# Side-chain changes in a minibinder against a cyanobacterial acyltransferase

The surface that this 75-residue minibinder covers on its target, an acyltransferase from Cyanobacteriota, is mostly helical. Two helical stretches present small nonpolar residues and aromatic rings among charged side chains, and a loop region lies to one side. All structures and binding outcomes described here are computational estimates, and none has been measured.

Target sequence: MRYQISCPGLPLAVYREVAAHLRQVTGVKADLLPQTSQQFDYNQSQVGGLWIEYGETADKVERERVKQILSYYQNRYGAWEEDTSDGEPQLT

Starting binder sequence: STDEDEDEEYIREQVKEFKKDIIEILKKNFGDDDDDDDDDDDLTDEIIEKIADKAAEKFYKDFKKTWIELKKLLQ

Backbone model:
């Protein structure tokens, strides 16, 4: 099941970092959402967010690692916003 | 072990992907209307490459720092 997250104002570089860290978790896929034509401003978001997908080998341990990675960045940059009608995780 | 060599290879791949992202953005905004042929734009490409290299160097340092920190946190 694939879900999307974003953080307002998060730079492209940071989205790339997050995706790269998430991909290292076994059974987890992640990548940036498609980039549309935008003005050059590498201090602003150049993508709408990133998506995350858990594969068959991503159990509770792997899902917890994903949450820890996302929490690490949330503490530094601000709260993640989720954009999936179904995968409403643990908002509270 | 070989895990550390694979870590560095992965990190380098991500830096290359980021640099590619930056080059694409800069080309789109910096003079993409110059039209099709890139031969005349060697100086513009060189400037774009330098900007992208600096951004990639910063990305490498930042990503490696978070790599080390998250590796300890998750282990």
């Amino acid at each position: 099941m694939r879900y999307q997250i974003s953080c307002p104002g998060l730079p492209l570089a940071v989205y790339r970092e997050v995706a790269a860290h998430l991909r290292q978790v076994t059974g987890v896929k992640a990548d940036l959402l498609p980039q549309t034509s935008q003005q050059f401003d590498y201090n602003q978001s150049q993508v709408g967010g990133l998506w995350i997908e858990y594969g068959e080998t991503a159990d509770k341990v792997e899902r917890e690692r994903v949450k820890q990675i996302l929490s690490y960045y949330q503490n530094r940059y601000g709260a993640w916003e989720e954009d999936t009608s179904d995968g409403e995780p643990q908002l509270t | 072990s070989t895990d550390e060599d694979e870590d560095e290879e992965y990190i380098r791949e991500q830096v290359k992907e980021f640099k590619k992202d930056i080059i694409e953005i800069l080309k789109k905004n910096f003079g993409d209307d110059d039209d099709d042929d890139d031969d005349d734009d060697d100086l513009t490409d060189e400037i774009i490459e330098k900007i992208a290299d600096k951004a990639a160097e910063k990305f490498y340092k930042d990503f490696k720092k978070t790599w080390i920190e998250l590796k300890k946190l998750l282990q």

The binder's first helix runs past target Ala20 and Arg16 toward the loop bearing Phe40, while its second lies against target Glu17, His21 and Tyr72. Each step makes one or two changes to the running best, initially the starting binder.

1. Leu26→Val alters a first-helix residue resting on target Phe40, and Phe63→Arg replaces a second-helix ring lying against target Glu17, Ala20 and His21. Versus the running best, this variant is probably the weaker binder, and it is dropped. Val26 still meets Phe40, but Arg63 retains only target Glu17, and binder Thr66 loses its hydrogen bond to His21. Lost nonpolar cover at position 63 is a plausible cause, although the changes are not separated.

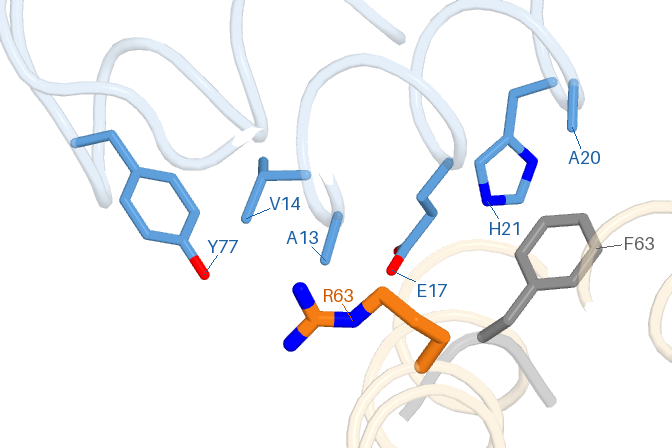
Phe63→Arg beside target Glu17, Ala20 and His21, with the old side chain in gray, the new one in orange and target residues in blue. Only one of the repeated predictions is pictured each time, with dashes for its possible hydrogen bonds; the description keeps to bonds found in a majority of the models.

2. Leu74→Lys changes a residue near the binder's C-terminus that touches target Arg65, Gln68 and Ile69. The prediction marks this as probably a neutral change, and it is not kept. Lys74 reaches only Arg65, but the binder backbone gains hydrogen bonds to Arg65 and Gln68, which may offset the lost packing.

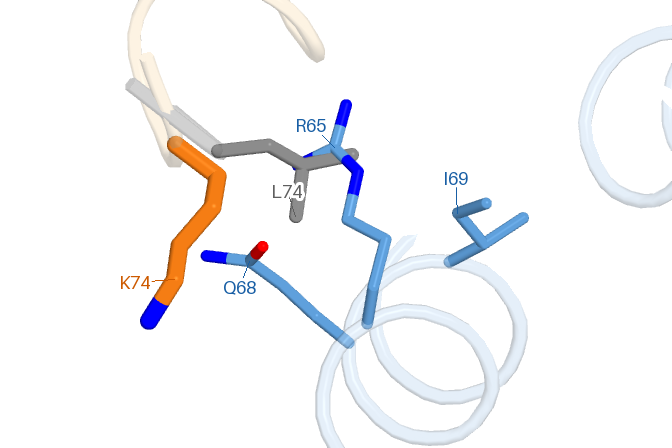
Leu74→Lys with target Arg65, Gln68 and Ile69.

3. Leu26→Met and Phe63→Leu revisit the binder's contacts with target Phe40 and with target Glu17, Ala20 and His21, respectively. In the calculation the pair appears to be neutral, so the running best stands. Met26 stays on Phe40, and Leu63 keeps Glu17 and His21, suggesting that a nonpolar side chain can serve here without being aromatic.

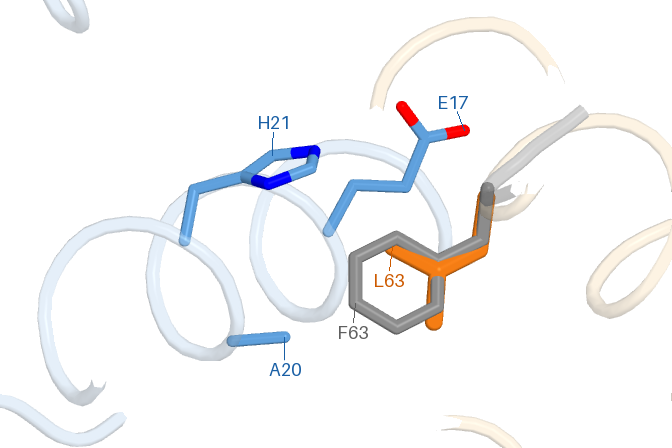
Phe63→Leu with target Glu17, Ala20 and His21.

4. Asn29→Gln lengthens a first-helix amide that touches target Gln39 and hydrogen-bonds to the backbone of target Gln38. According to the prediction, the binder is no better or worse at holding the target, and Asn29 stays. Gln29 bonds to the backbone of target Phe40 instead, apparently trading one loop contact for a similar one.

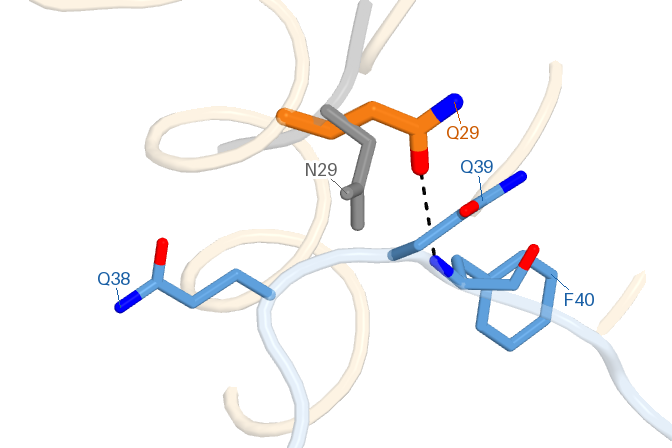
Asn29→Gln with target Gln38, Gln39 and Phe40.

5. Glu69→Lys reverses the charge of a second-helix residue that forms a salt bridge with target Arg76 and both packs against and hydrogen-bonds to target Tyr72. Under this change, predicted affinity holds steady, and the variant is set aside. Lys69 keeps only the packing, so the polar links may be worth little, as is common where water competes for them.

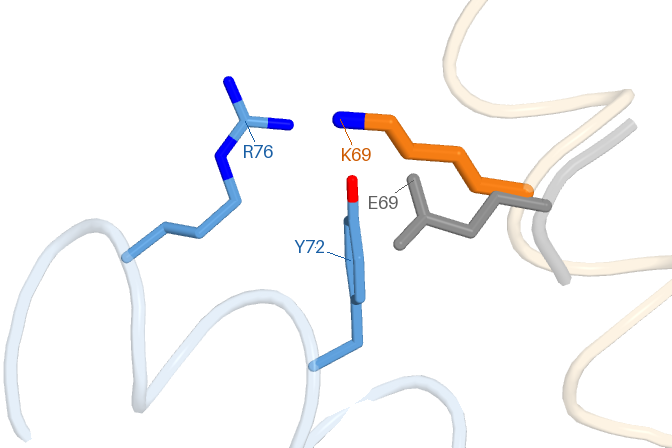
Glu69→Lys with target Tyr72 and Arg76.

6. Ile25→Asn alters a first-helix residue lying among target Gln35, Phe40 and Gln46, while Glu69→Tyr replaces the partner of target Tyr72 and Arg76. Versus the running best, the variant is probably an equally good binder, and it is not adopted. Asn25 exchanges its packing for a hydrogen bond to Gln35, and Tyr69 rests on Tyr72. The loop seems not to require a bulky hydrophobic residue at position 25.

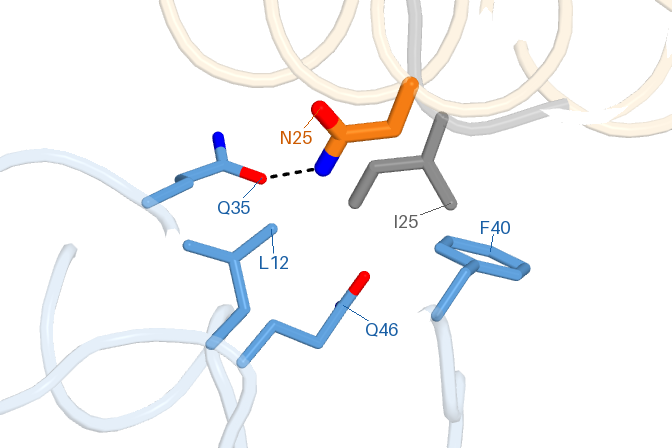
Ile25→Asn with target Gln35, Phe40 and Gln46.

7. Leu26→Ile, beside target Phe40, accompanies Thr66→Tyr, at a second-helix residue that hydrogen-bonds to target His21 and touches Tyr72. The computed verdict is that this is probably a worse binder, and both changes are discarded. Ile26 keeps Phe40, while Tyr66 spreads over target Tyr72, Tyr73 and Arg76, bonding to Arg76 in place of His21. The ring may be too large to sit well beside His21, though the branched isoleucine could also contribute.

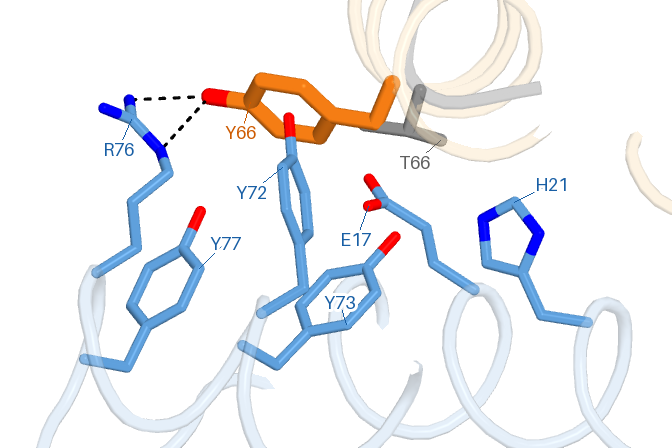
Thr66→Tyr with target His21, Tyr72, Tyr73 and Arg76.

8. Phe59→Ala removes a second-helix ring from target Ala13, Arg16 and Glu17, and Asp62→Glu lengthens an acid near the like charge of that glutamate. As modelled, the pair appears to leave binding unchanged, and it is not retained. Ala59 touches target Tyr42 and makes a backbone hydrogen bond to it, while Glu62 only grazes target Glu17 and Arg76. The new contact or eased repulsion may compensate for the ring.

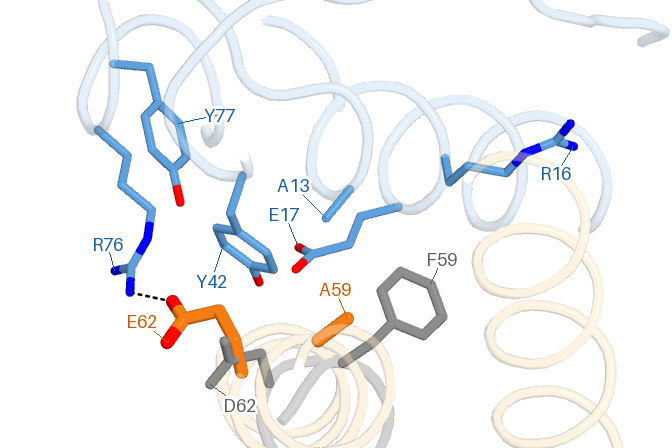
Phe59→Ala and Asp62→Glu with target Ala13, Arg16, Glu17, Tyr42 and Arg76.

9. Gln14→Leu replaces a first-helix residue that lies on target Ala20 and hydrogen-bonds to target Arg23. According to the prediction, this makes the binder worse at holding the target, so Gln14 remains. Leu14 preserves the Ala20 contact but has no side-chain acceptor for Arg23. Since no other contact shifts, the missing polar partner is the likely explanation.

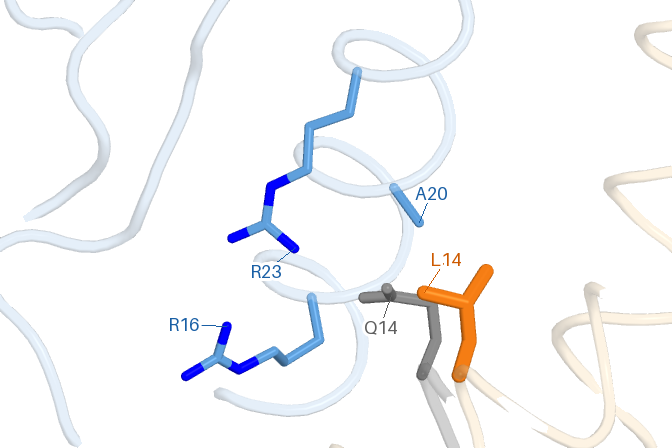
Gln14→Leu with target Arg16, Ala20 and Arg23.

10. Tyr10→Val shortens a first-helix residue that covers target Ala20 and Gln24 and hydrogen-bonds to the Ala20 backbone; Phe63→Gln replaces the ring on target Glu17, Ala20 and His21. Under these changes, computed affinity goes down, and neither is kept. Val10 touches only Gln24, and Gln63 only target Glu17. Either loss could be responsible, and a new contact between binder Trp67 and Ala20 does not appear to make up for them.

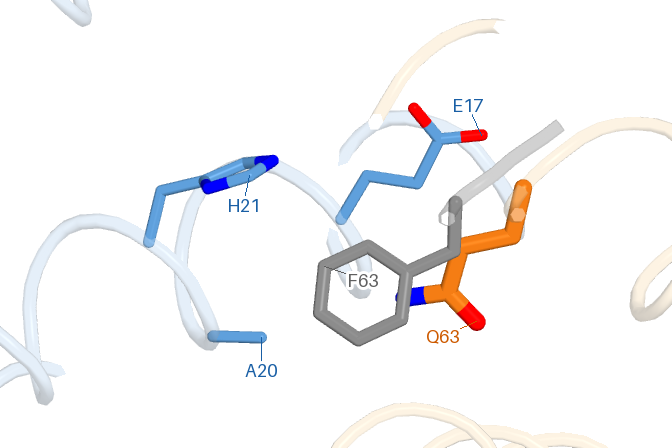
Phe63→Gln with target Glu17, Ala20 and His21.

11. Thr66→Val puts a methyl in place of the hydroxyl on the residue that bonds to target His21 and touches Tyr72. Against the running best, this variant probably binds equally well, and Thr66 stays. Val66 packs against both target rings, suggesting that a compact shape matters more here than the hydrogen bond.

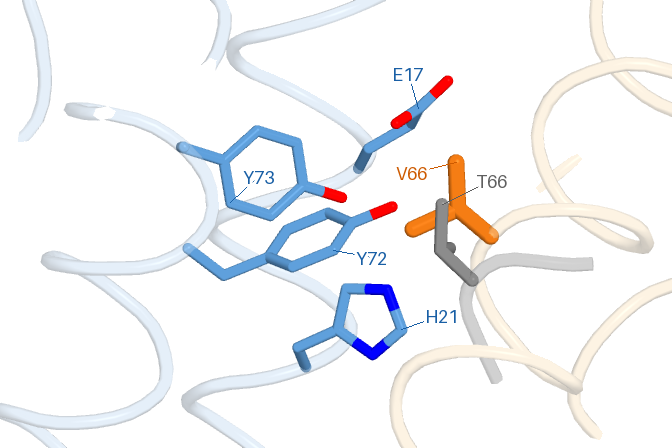
Thr66→Val with target His21 and Tyr72.

12. Ile25→Ala trims the side chain that meets target Gln35, Phe40 and Gln46. The prediction marks this as probably a better binder, and it becomes the running best. Ala25 touches only Phe40, the backbone of binder Asp21 gains a hydrogen bond to Gln35, and binder Glu17 trades its salt bridge with target Arg16 for packing. Alanine is small and favors helices, so it may let the first helix settle more comfortably against the loop.

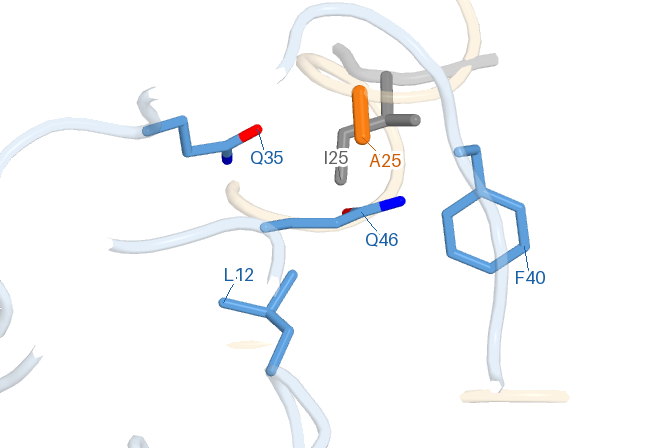
Ile25→Ala with target Gln35, Phe40 and Gln46.

13. Glu46→Lys reverses a charge on the binder's second helix, at a position with no lasting target contact. In the calculation it appears to be neutral, and it is not carried forward. Lys46 also stays clear of the target, which probably explains the indifference.

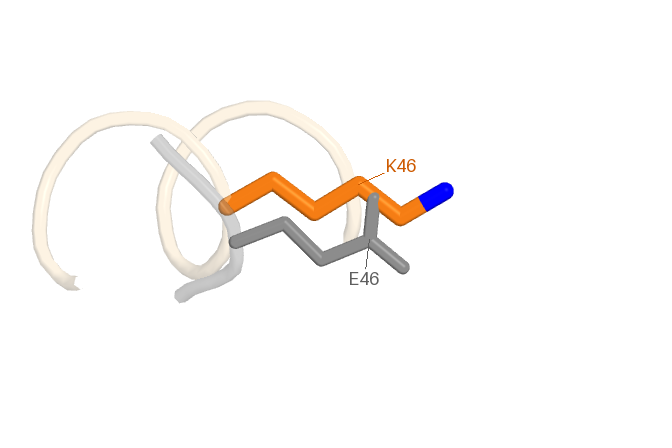
Glu46→Lys, with no target residue near enough to be drawn.

14. Glu69→Asp shortens the acid that engages target Tyr72 and Arg76. The binder is predicted to hold the target no better or worse, so Glu69 remains. Asp69 reproduces the hydrogen bond, packing and salt bridge, although binder Thr66 loses a hydrogen bond to target Tyr73. Together with lysine and tyrosine, this points to a permissive position.

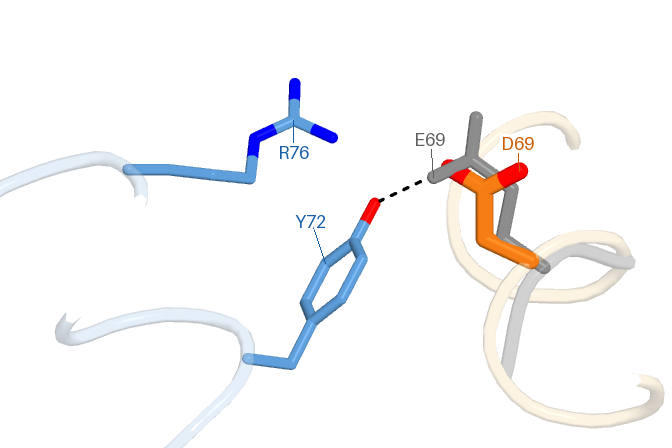
Glu69→Asp with target Tyr72 and Arg76.

15. Phe18→Met replaces a first-helix ring seated on target Leu12, Ala13 and Arg16, and Lys28→Ile alters a residue that just brushes target Gln38. Under this pair, expected affinity falls, and the running best is unchanged. Met18 meets the same three residues and Ile28 skims target Gln39 and Phe40, but binder Glu17, Asp21 and Asn29 all lose packing contacts. A flexible methionine may seat the helix less firmly than a rigid ring, though Ile28 cannot be excluded.

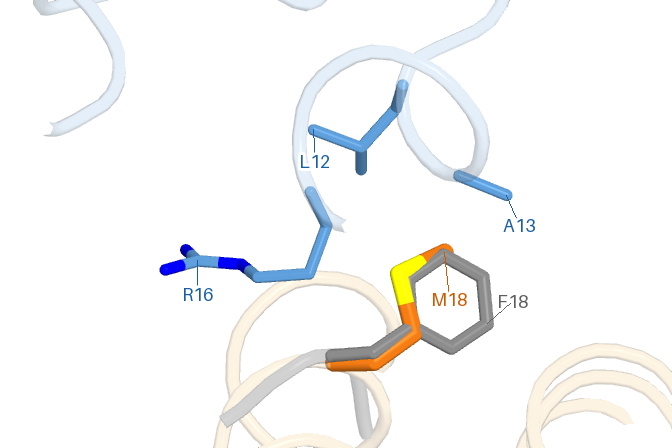
Phe18→Met with target Leu12, Ala13 and Arg16.

16. Tyr10→Leu replaces the ring on target Ala20 and Gln24, while Leu70→Ile reshapes a second-helix residue set against target His21, Ile69 and Tyr72. Versus the running best, the variant is probably the weaker binder, and it is dropped. Ile70 keeps all three partners, whereas Leu10 scarcely reaches Gln24 and loses the bond to the Ala20 backbone. Binder Asp21 also loses its bond to target Gln35. The contacts make position 10 the likelier cause.

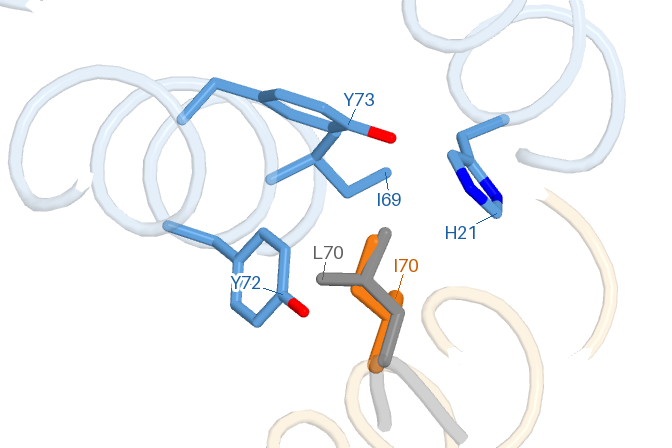
Leu70→Ile with target His21, Ile69 and Tyr72.

17. Phe18→Arg and Phe63→Glu put charges in place of two rings, one on target Leu12, Ala13 and Arg16, the other on target Glu17, Ala20 and His21. According to the prediction, the binder becomes far worse at holding the target, and the pair is discarded. No reliable bound arrangement emerges, so new contacts cannot be assigned. Plausibly, nonpolar packing is lost on both helices while each new charge faces a like one, target Arg16 or Glu17.

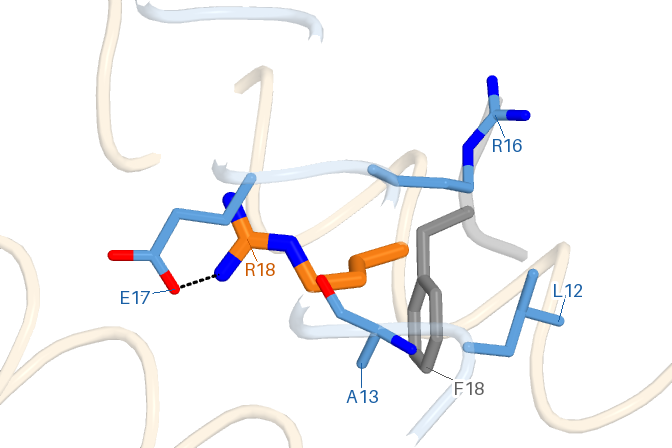
Phe18→Arg with target Leu12, Ala13, Arg16 and Glu17.

18. Glu9→Arg reverses a first-helix charge that makes no stable target contact, and Leu70→Ile again alters the residue against target His21, Ile69 and Tyr72. Under these changes, predicted affinity goes up, and both join the running best. Arg9 remains unengaged and Ile70 keeps the same partners. Elsewhere, binder Thr66 gains a hydrogen bond to target Glu17 and binder Leu73 meets target Gln68, while binder Leu26 and Asn29 lose their packing against the loop. A small shift toward the second helix is possible, but the contacts do not reveal which change is responsible.

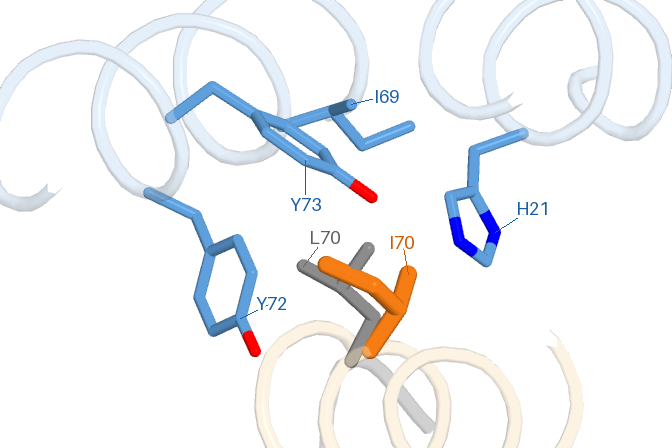
Leu70→Ile with target His21, Ile69, Tyr72 and Tyr73.

19. Leu73→Tyr and Leu74→Phe enlarge two residues at the end of the second helix, the first touching target Gln68 and Tyr72, the second target Arg65, Gln68 and Ile69. As modelled, the pair appears to compromise binding, and it is not kept. Phe74 retains its three partners, but Tyr73 leaves Tyr72 and hardly meets Gln68, and binder Thr66 loses its bond to target Glu17. The rings may fit this end of the interface less well than the leucines do.

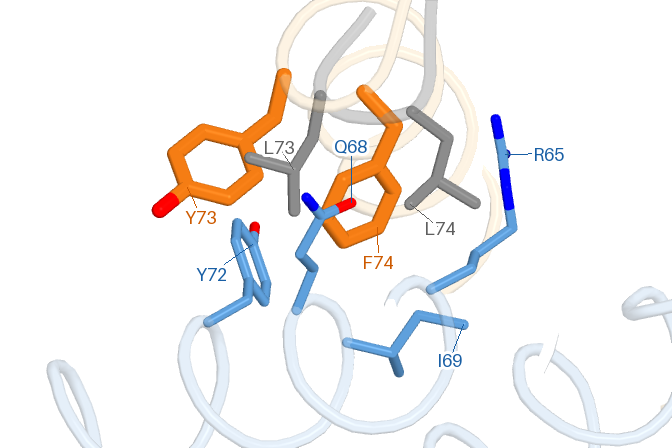
Leu73→Tyr and Leu74→Phe with target Arg65, Gln68, Ile69 and Tyr72.

The best design overall comes from step 18 and carries Glu9→Arg, Ile25→Ala and Leu70→Ile. It is predicted to bind better than the starting design, and its interface is modelled with confidence.

Final binder sequence: STDEDEDERYIREQVKEFKKDIIEALKKNFGDDDDDDDDDDDLTDEIIEKIADKAAEKFYKDFKKTWIEIKKLLQ

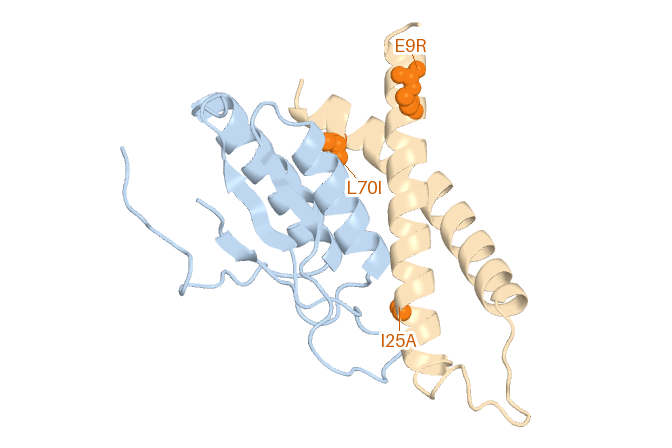
The final complex, with the target in pale blue, the binder in pale orange and the side chains that differ from the start as orange spheres.

Against this target, the predictions favor nonpolar cover of the helix running from target Leu12 to Gln24, edged by specific polar contacts. On the binder, this means phenylalanine at position 18, phenylalanine or leucine at 63, tyrosine at 10 to reach the backbone of target Ala20, and glutamine at 14. Only the last preference rests on an isolated change, and its hydrogen bond to target Arg23 is absent from the final model, so the explanation remains tentative. Around target His21, Ile69 and Tyr72, the favored binder has a compact residue at 66 and aliphatic ones at 70, 73 and 74, although 74 tolerates lysine. Facing the target loop, alanine is preferred at 25.

Binder positions 46 and 69 accept either charge, and the ring at 59 can be spared, at least alongside Asp62→Glu. The predictions argue against polar or charged residues at 63, methionine or arginine at 18, smaller aliphatic residues at 10, leucine at 14, and aromatic bulk at 66 or at 73 and 74 together, with the caution that most of these were tried in pairs.